The target is small ribosomal subunit protein bS16 from Candidatus Roizmanbacteria.

Target sequence: MATTLRLFKIGKKGYHTFKIVAVDRRYKADGDYIEALGAYNPNVDPVAFELKKERFEYWTNKGAIISEGLGKLLKNKDIKKKL

Starting minibinder sequence: HNLPFIIMAVLIAFSETAEELAESAYEFLQDYGEKEGNPNAKAEALEEYKKAYQTDEVYERAKQIKGKNFTKSKEQVRYMLKVLIEKLEEKLAQ

Structure prediction before any mutation:
Amino acid sequence: MATTLRLFKIGKKGYHTFKIVAVDRRYKADGDYIEALGAYNPNVDPVAFELKKERFEYWTNKGAIISEGLGKLLKNKDIKKKL
Amino acid sequence: HNLPFIIMAVLIAFSETAEELAESAYEFLQDYGEKEGNPNAKAEALEEYKKAYQTDEVYERAKQIKGKNFTKSKEQVRYMLKVLIEKLEEKLAQ
């Protein structure tokens, strides 16, 4: 089973926030995911970022892929501070 | 594997250069150690990274993390990890 950890965009009208989710690559329906792992709101200063560390560790240790968007976010200095 | 190992593998997967990886991982470890109340966090991570350096474990984990978009060779990953190890050794000696 191939699981991906990714950002799931929420909101409208140019005001977007994100859930961080684990999703099965075979899920076809929009909005379907296995588990919510956290949230990211880039519209505030300092940015709001929360991640369930134990669940992130669990999924990555089970072999989850990390999407490009989430991987780039995790490189960000201000985000790494919040881990 | 624990968070410092996982983040190191993520940073290898998503960084373009060894210098970028080493700086990013060091930044993470400094903040992580303070946040956890563990002044030995960098030393502990260094020992784990040195163990992992003896195998292709980090390459396999970085490849798995990025999936089909992963383009680094075993030699590139090994070099990146070596640079990180050297940076940690230097910082801990200060």

All structures and binding effects described here, however plausible, are computed predictions and have not been measured.

Round 1 takes the starting binder as the template, the best design so far, and introduces p.Phe14Leu in helix 1. Binder Phe14 lies against target Ile66, Ser67, Glu68, Gly71 and Lys75, and its backbone hydrogen-bonds to Lys75. In the p.Phe14Leu variant, predicted recognition of the target is poorer. The leucine reaches only Gly71, and binder Val10 loses contact with target Leu74. Glycine leaves a shallow spot on the target helix, which a broad ring probably covers better than a shorter, branched side chain.

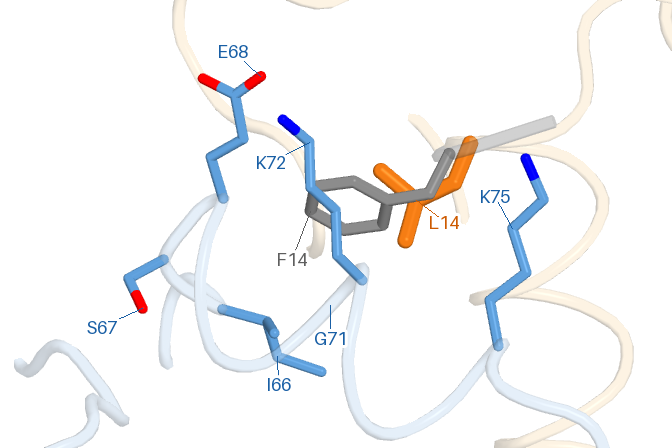
The p.Phe14Leu change beside target Ile66, Glu68, Gly71 and Lys75, with the old side chain in gray, the new one in orange and target residues in blue. These views use one predicted model apiece and draw its polar contacts as dashes; the text goes by what most predictions agree on, which may be fewer bonds.

Round 2 combines p.Phe14Glu, at the same site, with p.Ile65Met in helix 4. Binder Ile65 rests against target Ile66, and their backbones are hydrogen-bonded. In this binder, the pair is predicted to reduce binding. Glu14 keeps target Gly71 and Lys75 but gives up Ile66 through Glu68, while Met65 preserves the isoleucine's contacts and adds target Thr60. Loss of the ring is the likelier cause, although the changes are not tested separately.

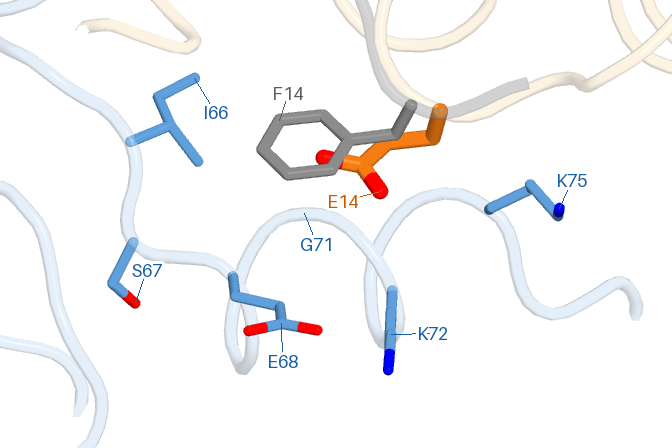
The p.Phe14Glu change with target Ile66, Ser67, Glu68, Gly71 and Lys75.

Round 3 makes p.Phe28Met in helix 2, where binder Phe28 sits against target Lys80 and Leu83. Next to the template, the variant is expected to bind the target far worse. Met28 only grazes Lys80 and misses Leu83, and a new contact between binder Ile7 and target Phe56 does not compensate. The rigid ring plausibly offers the leucine and the lysine's hydrocarbon stem a surface that flexible methionine cannot reproduce.

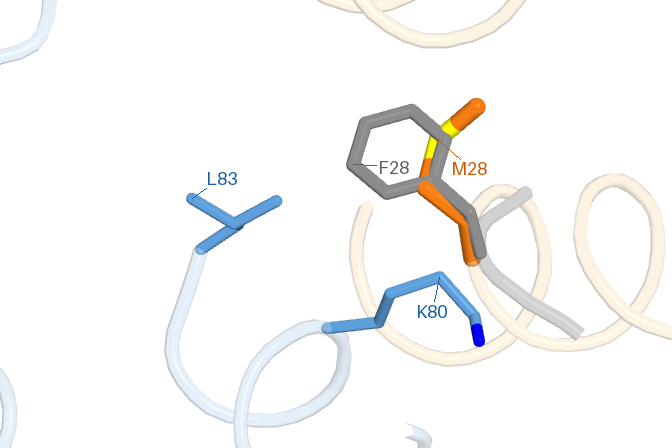
The p.Phe28Met change beside target Lys80 and Leu83.

Round 4 pairs p.Asp31Glu in helix 2 with p.Arg61Val in helix 4. Binder Asp31 touches target Lys81, and binder Arg61 hydrogen-bonds to target Asn61. In this variant, modelled recognition of the target is poorer. Glu31 still meets Lys81, but Val61 has no lasting partner. Binder Gln64 gains a hydrogen bond to the backbone of target Thr60, and binder Lys66 a salt bridge with target Glu68. The lost arginine bond may outweigh these gains, though either change could contribute.

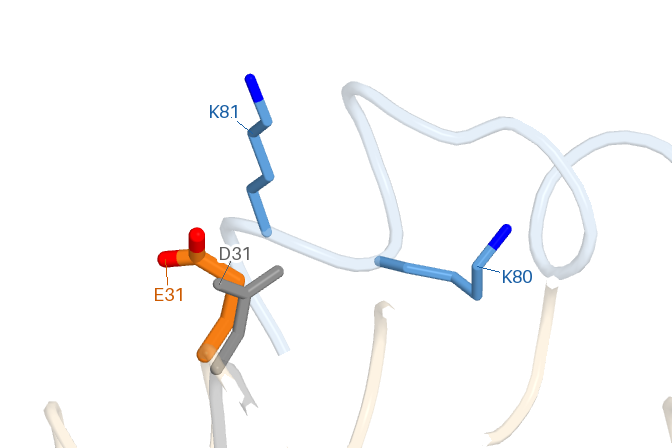
The p.Asp31Glu change beside target Lys80 and Lys81.

Round 5 introduces p.His1Gln at the amino terminus and p.Glu20Leu in helix 2. The backbone of binder His1 hydrogen-bonds to target Asn61, and binder Glu20 forms a salt bridge with target Lys75. Together, the changes sharply reduce predicted binding. The variant cannot be placed reliably on the target, so its contacts are unknown. Glutamine could in principle keep a backbone bond, whereas leucine cannot form a salt bridge, which makes position 20 the stronger suspect.

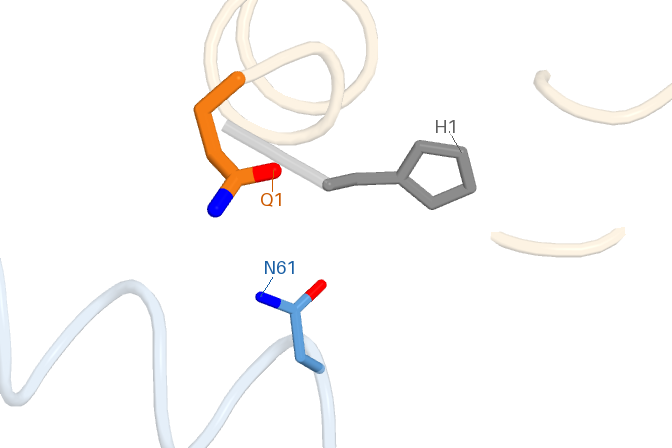
The p.His1Gln change near target Asn61, with the variant superimposed on the template's pose.

Round 6 combines p.Leu3Lys with p.Phe14Leu, both in helix 1. Binder Leu3 nestles against target Lys53, Phe56 and Glu57, with a backbone hydrogen bond to Glu57, while Phe14 covers the patch around target Gly71. Compared with the template, the variant is predicted to bind far worse. No dependable binding arrangement emerges. The decline exceeds that of p.Phe14Leu alone, suggesting an added cost from the lysine, perhaps because it brings a positive charge beside target Lys53 and the nonpolar Phe56.

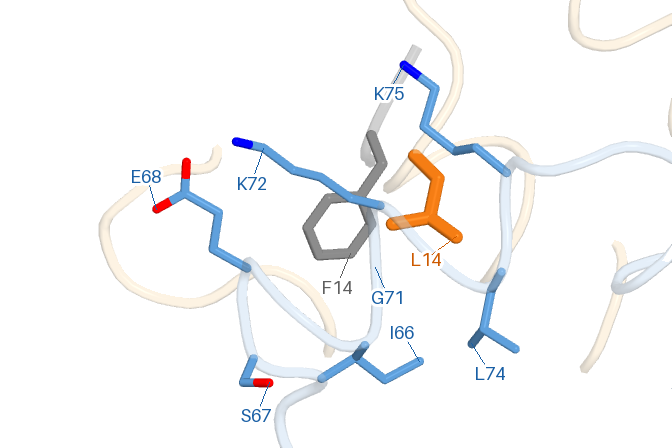
The p.Phe14Leu change with target Ile66, Glu68, Gly71, Leu74 and Lys75.

Round 7 makes p.Ile6Asn in helix 1 and p.Lys66Met in helix 4. Binder Ile6 presses against target Phe56, Glu57 and Thr60, whereas binder Lys66 only brushes target Ile65 and Glu68. In this variant, computed recognition of the target is poorer. Asn6 hydrogen-bonds to target Thr60 and Asn61, Met66 makes no persistent contact, and binder Phe14 loses target Ser67. The new polar bonds may be a poor exchange for nonpolar packing against Phe56, but the methionine's share is unresolved.

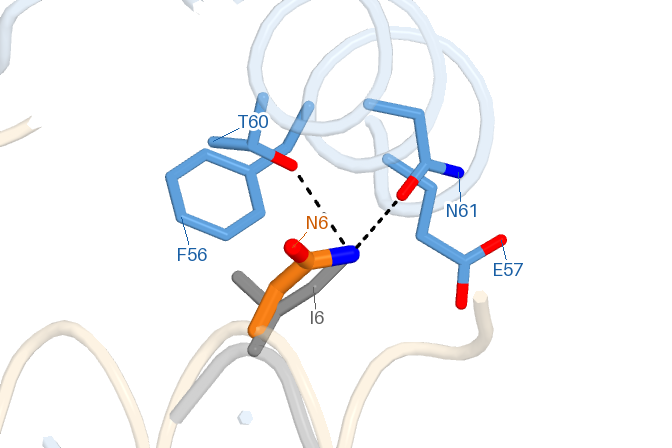
The p.Ile6Asn change with target Phe56, Glu57, Thr60 and Asn61.

Round 8 joins p.Phe14Thr and p.Asp31Ile, replacing the ring over target Gly71 and the aspartate beside target Lys81. In this binder, the pair is expected to reduce binding greatly. The modelled complex is too uncertain for contacts to be assigned. Threonine's small size is consistent with the earlier losses at position 14, but its effect cannot be separated from that of the isoleucine.

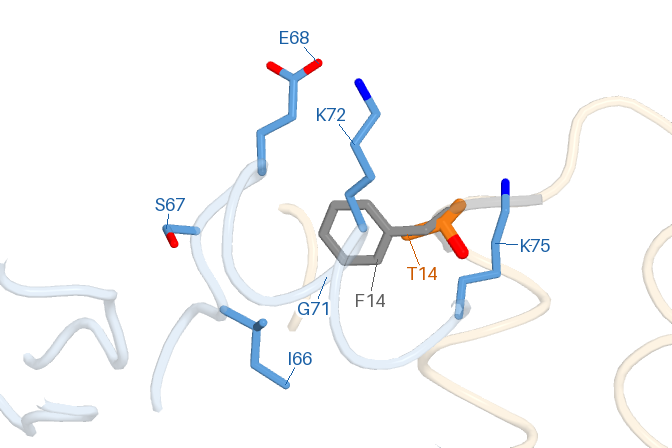
The p.Phe14Thr change with target Ile66, Glu68, Gly71 and Lys75.

Round 9 combines p.Phe28Ala with p.Gln64Leu. Binder Phe28 contacts target Lys80 and Leu83, and binder Gln64, in helix 4, hydrogen-bonds to the backbone of target Gly63 and Ala64. Next to the template, the variant is predicted to bind worse. Ala28 retains Lys80 but not Leu83, Leu64 merely skims target Ala64 and Ile65, and binder Lys66 gains a salt bridge with target Glu68. Lost ring packing and lost hydrogen bonds could both contribute. The contacts do not clearly explain why the decline is milder than with p.Phe28Met.

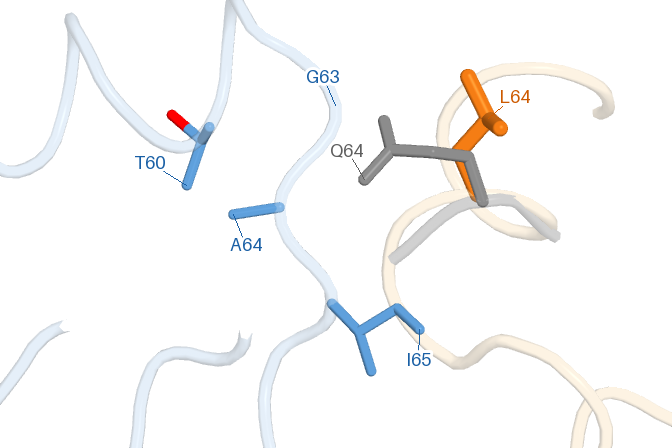
The p.Gln64Leu change with target Thr60, Gly63, Ala64 and Ile65.

Round 10 pairs p.Phe14Thr with p.Gln64Lys, altering the residues that meet the target's Gly71 patch and its loop at Gly63 and Ala64. In this variant, predicted recognition of the target is poorer. Thr14 keeps only Gly71 and the backbone bond to target Lys75, and Lys64 scarcely reaches target Ile65. Binder Leu3 also trades packing against target Glu57 for Leu83. Reduced coverage at position 14 and the missing bonds to the loop are both plausible causes.

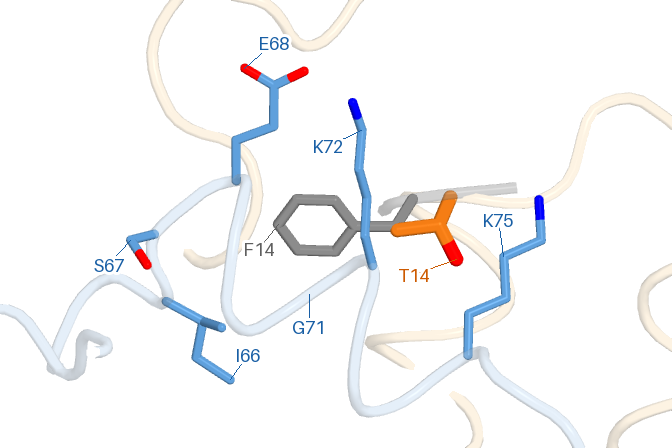
The p.Phe14Thr change beside target Ile66, Ser67, Gly71 and Lys75.

Round 11 introduces p.Leu3Phe, where the binder's leucine touches target Lys53, Phe56 and Glu57. In this binder, p.Leu3Phe boosts predicted binding, and the variant becomes the template. Phe3 keeps the leucine's contacts and extends to target Leu51 and Leu83. Binder Tyr32 now also meets Leu83 and binder Ser24 hydrogen-bonds to target Lys80, although Phe14 stops packing against target Lys75. The larger ring appears to fill a nonpolar site more completely, which also fits the apparent cost of lysine here.

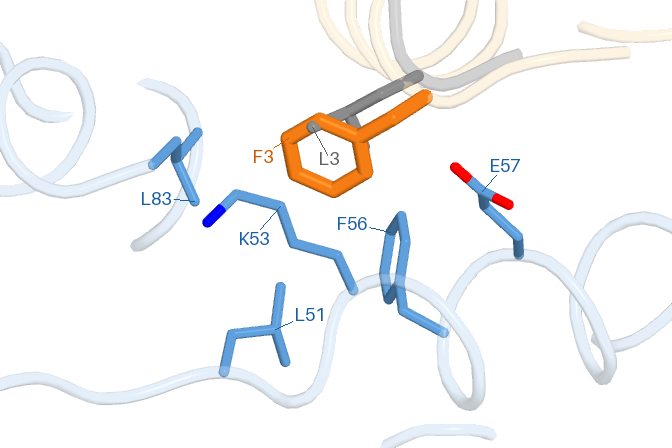
The p.Leu3Phe change with target Leu51, Lys53, Phe56, Glu57 and Leu83.

Round 12 applies p.Phe14Thr alone to the new template, in which binder Phe14 contacts target Ile66, Glu68 and Gly71 and bonds through its backbone to Lys75. Relative to the template, the variant is expected to bind far worse. Thr14 preserves Gly71 and the backbone bond but loses Ile66 and Glu68. Because the change is isolated and the bond survives, the ring's reach across this surface is probably what matters.

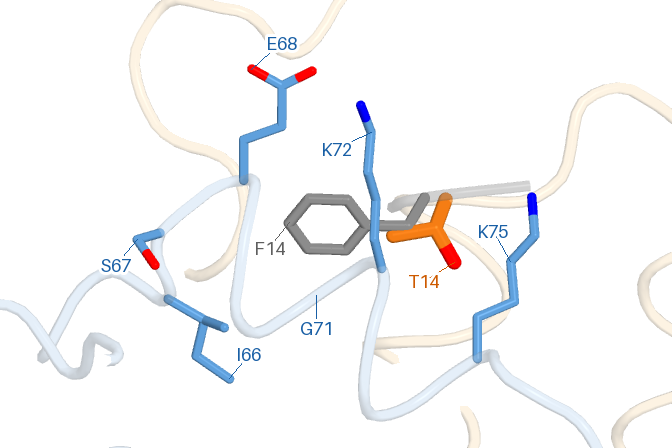
The p.Phe14Thr change near target Ile66, Glu68, Gly71 and Lys75.

Round 13 makes p.Leu11Tyr in helix 1 and p.Asp31Leu in helix 2. Binder Leu11 lies against target Lys75 and Lys80, and Asp31 against target Lys81. In this variant, computed recognition of the target is better, and both changes enter the template. Tyr11 keeps the lysine contacts, packs against target Leu74 and hydrogen-bonds to its backbone, while Leu31 spans Lys80 and Lys81. Elsewhere, binder Glu27 gains packing against Lys80, Ser24 now bonds to that lysine through its backbone, and binder Lys66 pairs with target Glu68. Binder Ile7 and Val10 lose target Leu83 and Leu74, respectively. The tyrosine hydroxyl and the leucine's fit along the lysine stems may both help, but neither can be credited alone.

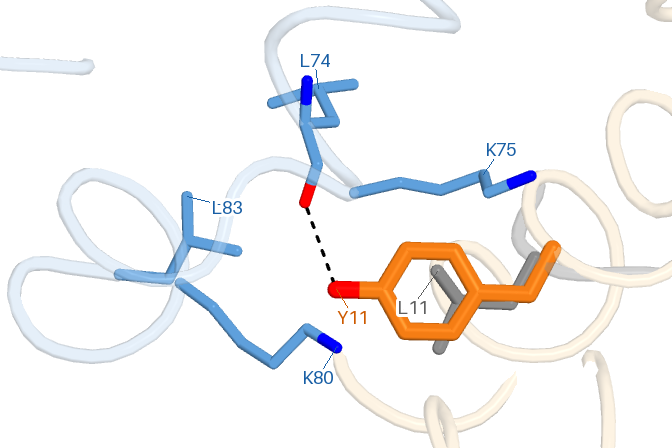
The p.Leu11Tyr change with target Leu74, Lys75, Lys80 and Leu83.

Round 14 introduces p.Glu36Asp in helix 2, where binder Glu36 has no stable contact with the target. In this binder, the change does not appreciably alter predicted binding and is not carried forward. Asp36 likewise stays unengaged, and the charge is conserved. The salt bridge between binder Lys66 and target Glu68 disappears, suggesting that it contributes little.

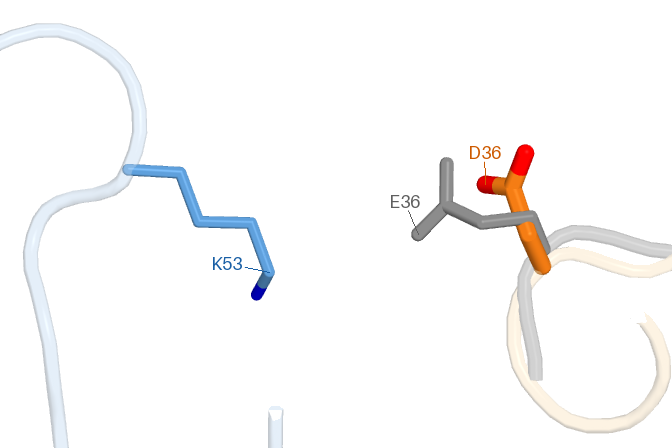
The p.Glu36Asp change with target Lys53.

Round 15 makes p.Tyr11Trp, replacing the tyrosine that bonds to the backbone of target Leu74 and lies against Leu74, Lys75 and Lys80. Next to the template, the variant is predicted to bind worse. Trp11 retains the hydrogen bond and the lysine contacts but packs against target Leu83 instead of Leu74. Binder Ile7 and Val10 gain nonpolar contacts, while binder Glu20, Ser24 and Glu27 lose, respectively, a salt bridge with target Lys75, a backbone bond to Lys80 and packing against Lys77. The bulkier ring may disturb the seating of helix 2.

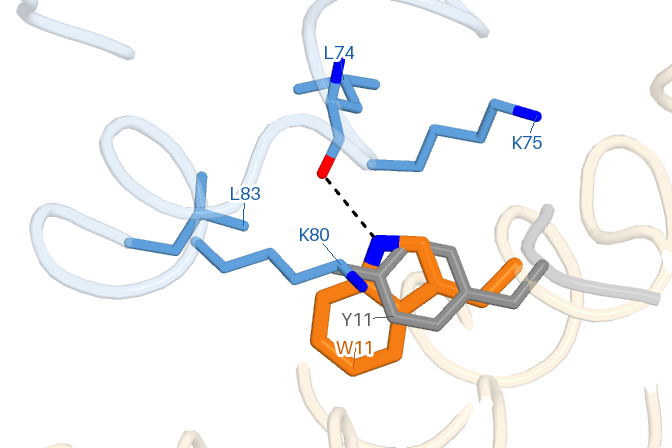
The p.Tyr11Trp change with target Leu74, Lys75, Lys80 and Leu83.

Round 16 introduces p.Tyr11Met at the same site among target Leu74, Lys75 and Lys80. In the p.Tyr11Met variant, modelled recognition of the target is poorer. Met11 touches only Lys80. Binder Ile7, Val10 and Ser24 gain contacts, but Glu27 loses its packing against Lys80 and binder Lys66 its salt bridge. Taken with the tryptophan result, this suggests that the site favors a hydrogen-bonding ring of moderate size.

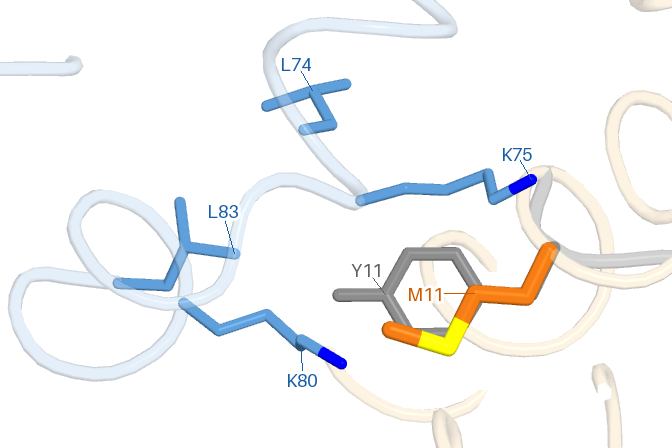
The p.Tyr11Met change beside target Leu74, Lys75, Lys80 and Leu83.

The best design overall comes from round 13 and carries p.Leu3Phe, p.Leu11Tyr and p.Asp31Leu. It is predicted to bind far better than the starting binder, and its interface is modelled with confidence.

Final sequence: HNFPFIIMAVYIAFSETAEELAESAYEFLQLYGEKEGNPNAKAEALEEYKKAYQTDEVYERAKQIKGKNFTKSKEQVRYMLKVLIEKLEEKLAQ

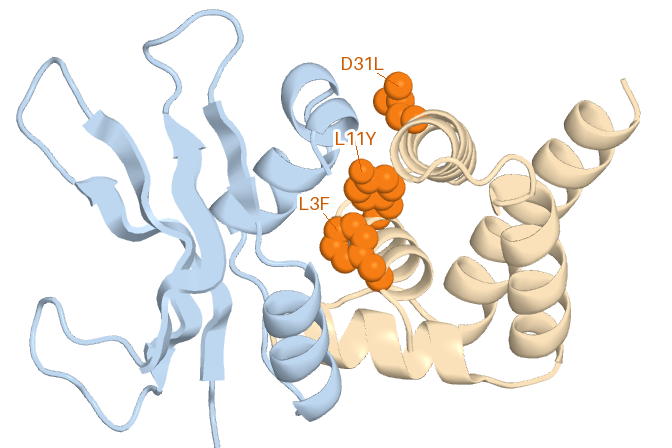
The whole final complex, with the target in pale blue, the binder in pale orange and the side chains that differ from the start as orange spheres.

For this target, the predictions favor aromatic binder side chains at the main packing sites: Phe3 among target Leu51, Phe56 and Leu83, Tyr11 at target Leu74, Phe14 across the target's Ile66 to Gly71 surface, and Phe28 against target Lys80 and Leu83. Nonpolar binder residues also appear suitable at positions 6 and 31, though the evidence comes only from paired changes. With the same caveat, the predictions favor keeping binder Glu20 opposite target Lys75, Arg61 opposite target Asn61, and Gln64 at the backbone of the target loop. They disfavor replacing the rings at binder positions 14 and 28 with smaller or more flexible side chains, placing a positive charge at position 3, and exchanging Tyr11 for either tryptophan or methionine.